User: The target is a hemerythrin domain-containing protein from a Parendozoicomonas species.

Target sequence: MNCVNQCYFDQAKIRPVGQISVYPGFSSYDERLTKVLNHEHREILATYIELSLGCKKGNANNGQLLVRFTNQLKNHFILEDSKLYPNLFKGLKEYPSSKAIIENVSMRMHNASQKIAQFLQETKSTEMCDRDWSHFEIKLSAIGKSLKERVDLEEQVLFPIYDDLHHF

Starting minibinder: SESEEESERSIAAMLPFLRLIAEAVGDEDVTEFVAEIEEVASSDSPDRVEGARELRRRLPELDQPGVDILLAVGLRRLIRAAQ

In silico complex, binder last:
């Protein structure tokens, strides 16, 4: 049975014979984005380590380190939510099978993302001067694990996907 | 070297992602295709590059819109890491 006639009715979401699907949601690729995001991860990690040590050993600058850390996180997530994730998820969600994959990835990140968001809400600047840093170190350690889980998934899987998607 | 270590890390990270694809989709043909990719990934270069290129040529036959793009990304990493 010859299926050649299907080629005459092809649409953006219908794959031509002998070809893989076209990625419809990737309209602009920023070749520098994942390098910028990687750099931000390193800055966030460095600040996290300094703050963690300051909480354990005492540091007059803990308040300033905390403000720097939370601003780094907020600005980082704004960049990811505006430039990274729209390109990763929008186009793949248009295909039923890859939608299932995106939902699975989203569930894996959900717990880590919730913990980080709760941490940011709870560390409002008005509590900086009176903070019990030894108690706070426990919270900081917990979100450090959540942050690492998110960063590892992004750097090992999602950033490489972003860099490769524009070829399809 | 750092470049060589980065390539090995990229390949190592790809395998759990490919398994996630197979599990999330639950299609027998996708699962088998991922298993073939995993076998190719464990091969020595240049057999890995040739195997990945062969699987890339077969990928359209899978007829899995969206998933085929992600599998192509995985195959591209195998080819690029060997170069």
């Amino acid at each position: 049975m010859n299926c050649v006639n299907q080629c005459y009715f092809d649409q953006a979401k219908i794959r031509p014979v002998g070809q893989i699907s076209v990625y419809p949601g990737f309209s602009s690729y920023d070749e520098r984005l994942t390098k910028v995001l990687n750099h931000e991860h390193r800055e966030i990690l460095a600040t996290y380590i300094e703050l963690s040590l300051g909480c354990k050993k005492g540091n007059a600058n803990n308040g300033q380190l905390l403000v720097r850390f939370t601003n780094q996180l907020k600005n980082h997530f704004i960049l990811e939510d505006s430039k990274l994730y729209p390109n990763l998820f929008k186009g793949l969600k248009e295909y039923p099978s890859s939608k299932a994959i995106i939902e699975n990835v989203s569930m894996r990140m959900h717990n880590a993302s919730q913990k980080i968001a709760q941490f940011l809400q709870e560390t409002k600047s008005t509590e900086m001067c009176d903070r019990d840093w030894s108690h706070f170190e426990i919270k900081l350690s917990a979100i450090g694990k959540s942050l690492k889980e998110r960063v590892d998934l992004e750097e090992q899987v999602l950033f490489p996907i972003y860099d490769d998607l524009h070829h399809f | 070297s750092e470049s060589e270590e980065e390539s090995e890390r990229s390949i190592a990270a790809m395998l759990p992602f490919l398994r996630l694809i197979a599990e999330a989709v639950g299609d027998e043909d996708v699962t088998e295709f991922v298993a073939e990719i995993e076998e190719v990934a464990s091969s020595d270069s240049p057999d890995r590059v040739e195997g990945a290129r062969e699987l890339r040529r077969r990928l359209p036959e899978l007829d899995q819109p969206g998933v085929d793009i992600l599998l192509a990304v995985g195959l591209r990493r195998l080819i690029r890491a060997a170069q």

All structures and binding effects here come from computation rather than measurement.

What happens when the binder takes the swaps L20R and D68L?

Reply: The pair is predicted to weaken binding sharply. Leu20, in the binder's first helix, rests against the target's Val105 and Arg108, while Asp68, in the fourth, touches the target's Ile20 and hydrogen-bonds to Ser21. Arginine would bring like charges together, and leucine's side chain cannot hydrogen-bond. Either could matter, but no reliable bound structure emerges. The starting design remains the incumbent, the best so far.

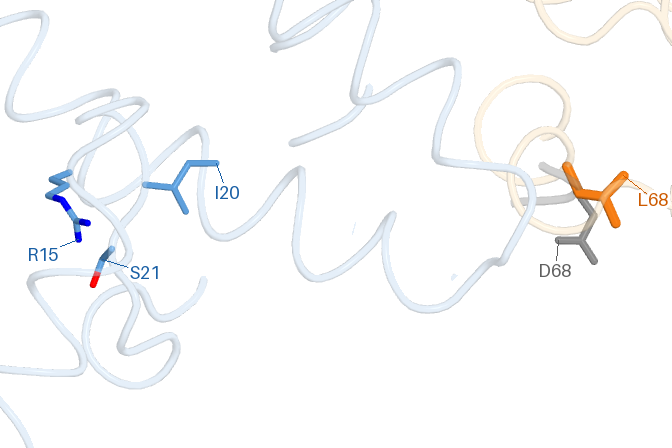
D68L beside the target's Arg15, Ile20 and Ser21, with the old side chain gray, the new one orange and target residues blue. The close-ups each come from a single predicted structure, whose polar contacts are dashed; the text goes by what most predictions agree on, which may be fewer bonds.

User: What about D63E with D68N?

Reply: These are predicted to destabilize the complex greatly, so neither is kept. The binder's loop residue Asp63 forms a salt bridge with the target's Arg15. Glutamate keeps the charge but reaches farther, while asparagine at 68 keeps the shape and drops the charge. With the new arrangement uncertain, neither swap can be singled out.

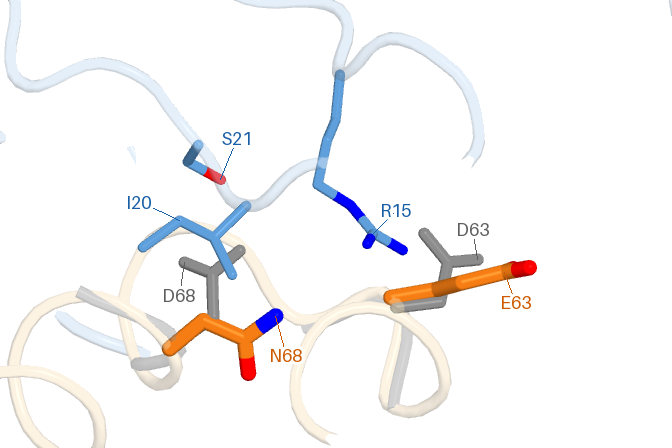
D68N and D63E, laid onto the earlier design's pose, with the target's Arg15, Ile20 and Ser21.

User: How does a design with L59W and L70M fare?

Reply: It loses to the incumbent, with binding predicted to weaken severely. Leu59, in the binder's third helix, meets the target's Ile20, and Leu70, in the fourth, nestles among the target's Leu92, Ile101 and Ile161. Both replacements are hydrophobic, so tryptophan's bulk or methionine's flexibility may be the trouble, though their placement is unresolved.

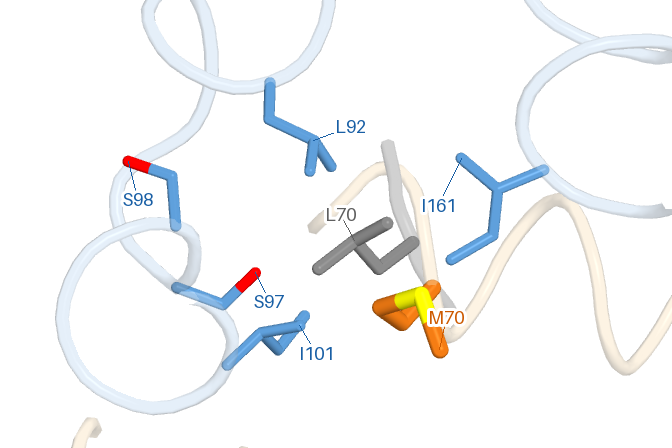
L70M with the target's Leu92, Ile101 and Ile161.

User: And F17L together with A72N?

Reply: A large destabilization of the complex is predicted, and both are dropped. The binder's Phe17, in helix 1, lies against the target's Val157 and Ile161, and its Ala72, in helix 4, touches the target's Phe168. Leucine offers less surface, and asparagine puts a polar group at a nonpolar contact. Both are plausible costs, but the model cannot place this binder dependably.

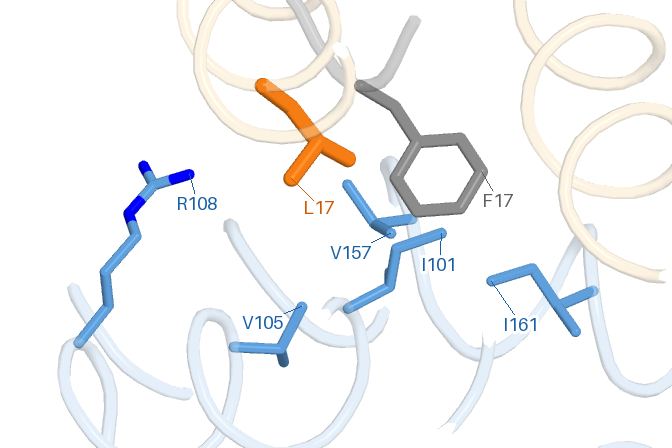
F17L with the target's Ile101, Val157 and Ile161.

User: What does F17Y do by itself?

Reply: It is predicted to weaken binding drastically and is discarded. Tyrosine only adds a hydroxyl to the ring that sits against the target's Val157 and Ile161. No trustworthy pose shows where that group goes, but this hydrophobic site may have neither room nor a hydrogen-bond partner for it.

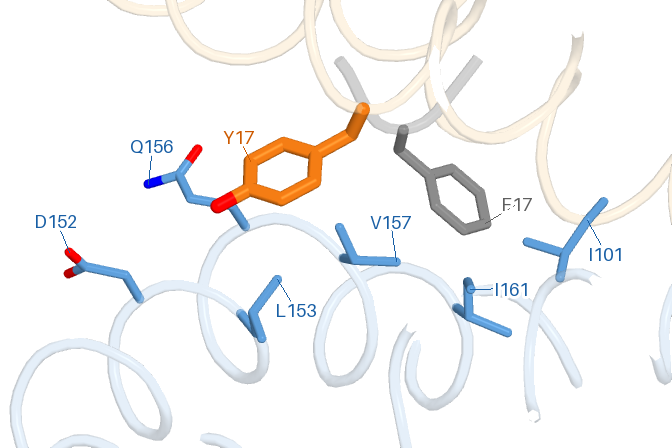
F17Y with the target's Ile101, Gln156, Val157 and Ile161.

User: What is the effect of Q64T?

Reply: The swap is predicted to destabilize the complex heavily, so the incumbent stays. Gln64, in the loop before the binder's fourth helix, hydrogen-bonds to the target's Ser97. Threonine is also polar, but shorter and branched, so it may fall short or bend the loop. The variant's binding mode is unclear.

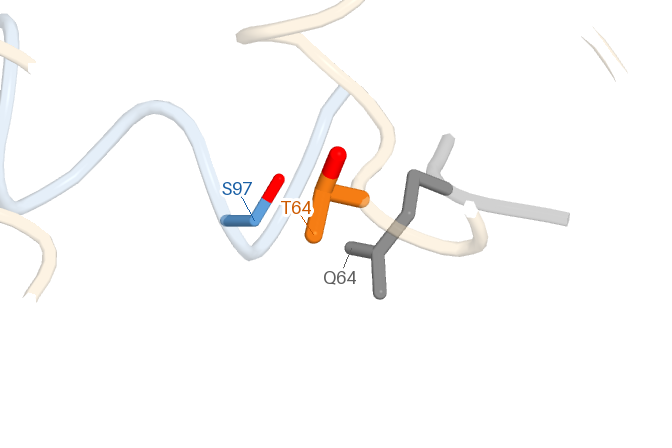
Q64T with the target's Ser97.

User: And P65M, next door?

Reply: Binding is predicted to weaken by a wide margin, and the swap is rejected. The binder's Pro65 leans on the target's Tyr95. Proline restrains the backbone as well as supplying a nonpolar surface, and methionine cannot replace that stiffness. This is an inference, as the new complex is poorly defined.

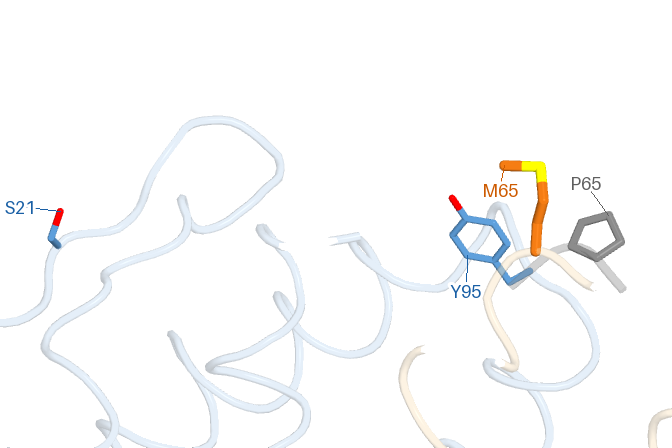
P65M with the target's Ser21 and Tyr95.

User: How about G66I plus R76Q?

Reply: Together they are predicted to destabilize the complex substantially, leaving the incumbent in place. The binder's loop residue Gly66 just grazes the target's Ser21, Leu92, Tyr95 and Ser98, where isoleucine might be crowded. Arg76, in helix 4, forms a salt bridge with the target's Asp164 and a hydrogen bond with His167, and glutamine lacks its charge. No convincing pose tells these explanations apart.

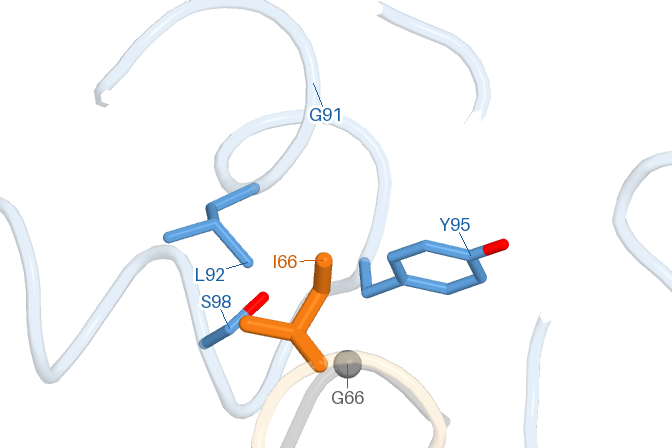
G66I, laid onto the earlier design's pose, with the target's Leu92, Tyr95 and Ser98.

User: What comes of A24V and P65G?

Reply: This design is predicted to weaken binding, plainly though less severely than the preceding ones, and is set aside. Ala24, in the binder's first helix, touches the target's Ile101, where valine needs more room. Glycine at 65 removes the ring that meets the target's Tyr95 and probably loosens the loop. Again the bound geometry is doubtful.

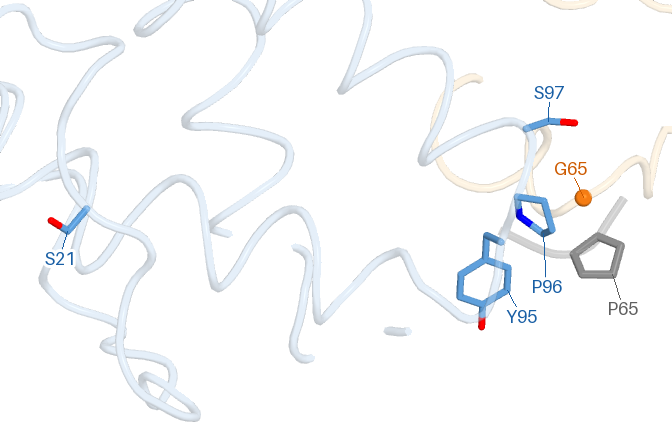
P65G with the target's Tyr95, Pro96 and Ser97.

User: Suppose P65Y is combined with D68L?

Reply: The combination is predicted to destabilize the complex markedly and is not retained. Tyrosine could in principle stack on the target's Tyr95, but no credible structure supports that. The binder also gives up the Asp68 side chain that bonds to the target's Ser21. Every design replacing Pro65 has suffered, consistent with a need for rigidity, although only P65M isolates the position.

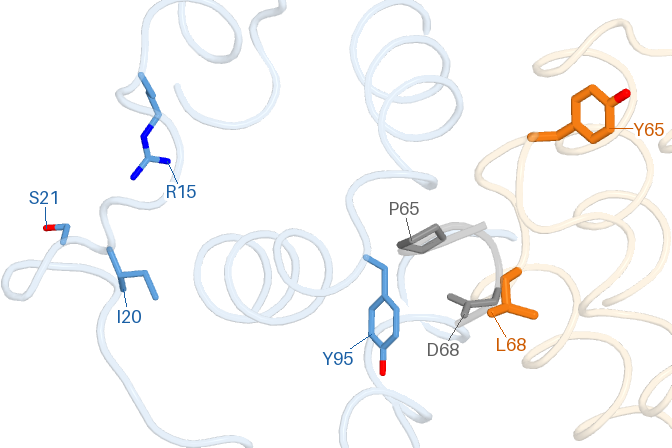
D68L and P65Y with the target's Arg15, Ile20, Ser21 and Tyr95.

User: What about V25H with R76Q?

Reply: A steep weakening of binding is predicted, so the incumbent holds. Val25, in the binder's first helix, contacts the target's Ser97 and Ile101, and histidine is larger and more polar. Glutamine at 76 again forfeits the salt bridge to the target's Asp164. The binder's position is unsettled, and either swap could be responsible.

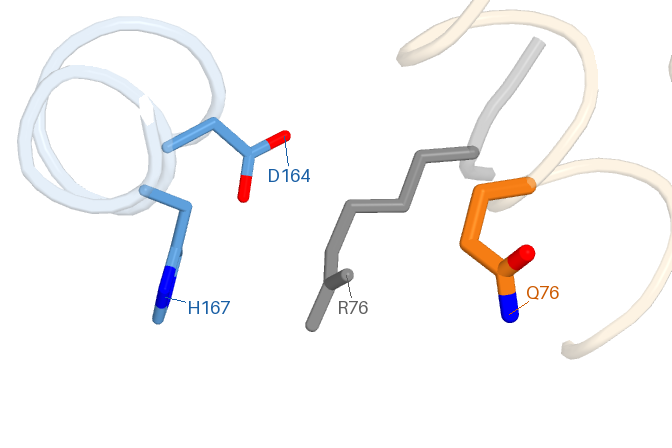
R76Q with the target's Asp164 and His167.

User: What does M14W do?

Reply: It is predicted to stabilize the complex clearly, making this design the new incumbent. Met14, in the binder's first helix, has no consistent contact with the target. Trp14 lies against the target's Val157 and Ile161 and hydrogen-bonds to the backbone of Gln156. The indole seems well suited, pairing a broad hydrophobic face with an NH donor. The binder's Ala24 also picks up a contact with the target's Ala100.

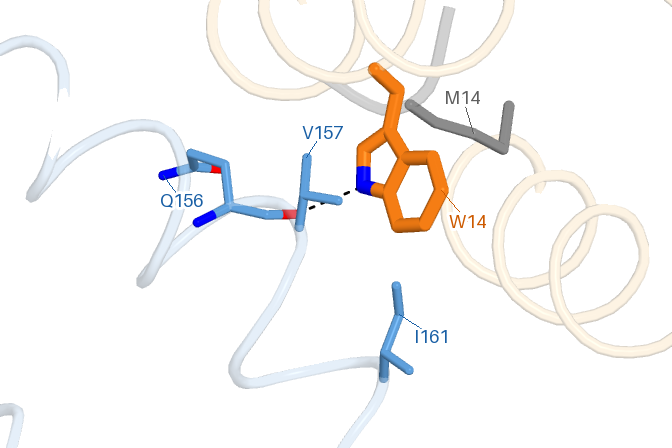
M14W with the target's Gln156, Val157 and Ile161.

User: On that background, how do D68S and R77F fare?

Reply: They are predicted to leave binding essentially unchanged and are not carried forward. In the incumbent, Asp68 has a salt bridge to the target's Arg15 besides its contacts with Ile20 and Ser21, and Ser68 keeps none of these. Phe77, in helix 4, touches the target's Pro160 as Arg77 does.

Elsewhere, the binder's Phe17, Glu23 and Leu70 gain contacts with the target's Leu158, Arg108 and Phe89, respectively, while its Ala24, Leu59 and Pro60 lose those with Ala100, Ile20 and Arg15. Gains may offset losses, so Asp68 appears dispensable in this setting.

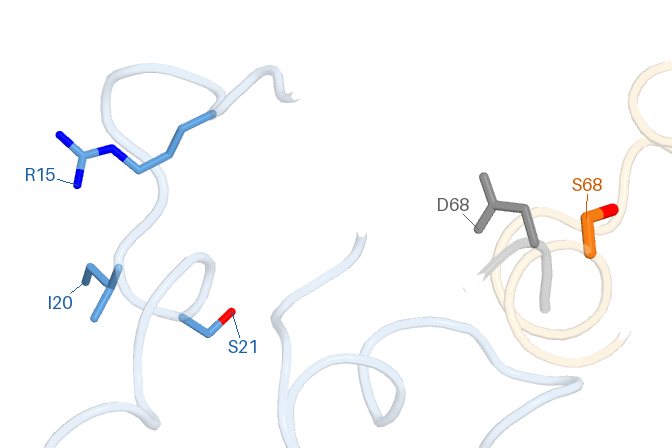
D68S with the target's Arg15, Ile20 and Ser21.

User: What happens with S10I and R77Q?

Reply: These swaps are predicted to strengthen binding greatly, and both join Trp14 in a new incumbent. Ile10, in the binder's first helix, only brushes the target's Gln156, as serine does, and Gln77 keeps the contact with the target's Pro160. The binder's Val73 now reaches Pro160 too, while its Pro60 loses a backbone hydrogen bond to the target's Arg15. Such small shifts do not explain so large a gain, and neither swap can be credited alone.

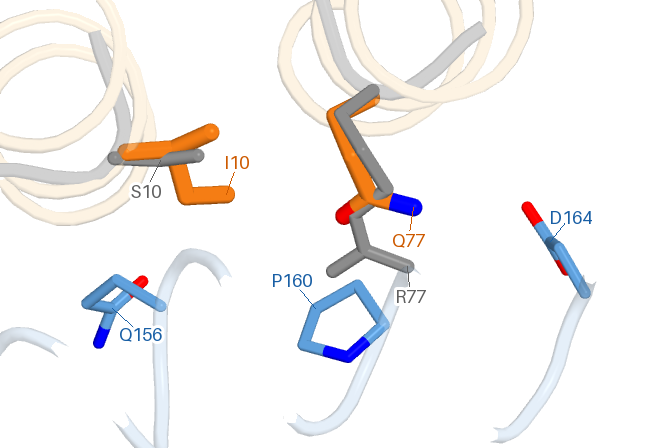
R77Q and S10I with the target's Gln156, Pro160 and Asp164.

User: And A82S?

Reply: It is predicted to neither stabilize nor destabilize the complex appreciably, so the incumbent stands. Position 82 lies near the end of the binder's fourth helix, and neither alanine nor serine makes lasting contact with the target.

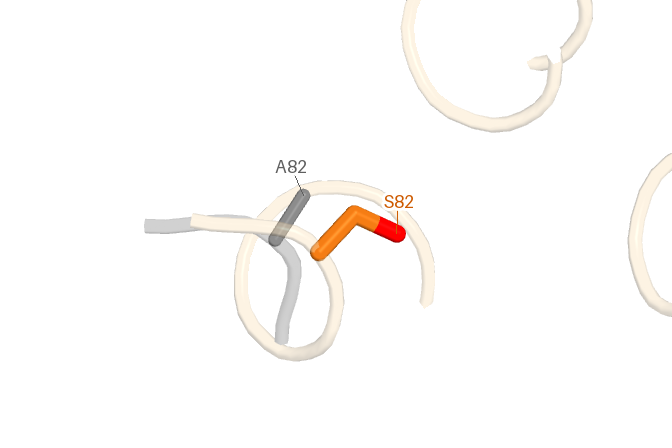
A82S, with no target residue close enough to be drawn.

User: Which design is best overall, and what does this target want from a binder?

Reply: The best carries S10I, M14W and R77Q. It is predicted to strengthen binding far beyond the starting design, and its interface is modelled with confidence.

Final sequence: SESEEESERIIAAWLPFLRLIAEAVGDEDVTEFVAEIEEVASSDSPDRVEGARELRRRLPELDQPGVDILLAVGLRQLIRAAQ

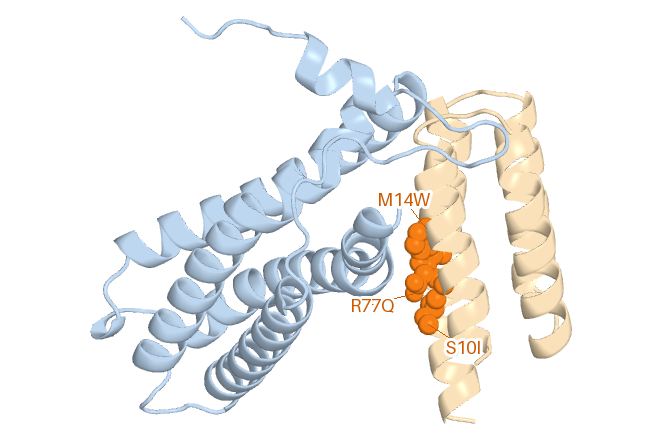
The whole final complex, with the target pale blue, the binder pale orange and side chains that differ from the start as orange spheres.

The predictions favor hydrophobic coverage of the target's Ile101, Val157 and Ile161 by the binder's first and fourth helices. That means tryptophan at 14, which also bonds to the target's Gln156 backbone, phenylalanine at 17, and aliphatic side chains at 20, 21, 24, 25, 70 and 73. The binder's Ile69 and Ala72 extend this coverage to the target's Phe168. Ile10 and Gln77 are favored as a pair, for unclear reasons.

Among the polar contacts, the predictions favor keeping the binder's Gln64 against the target's Ser97 and, less certainly, Asp63 against Arg15 and Arg76 against Asp164. The binder's Asp68 engages the target's Arg15 and Ser21, though one design does about as well without it. In the binder's loop, rigid Pro65 is preferred beside the target's Tyr95.

The clearest swaps to avoid are F17Y, Q64T and P65M, each predicted to weaken binding sharply on its own. Added bulk at 24, 59 or 66 and polar or charged side chains at 20, 25 or 72 also look risky, but that evidence comes only from paired swaps.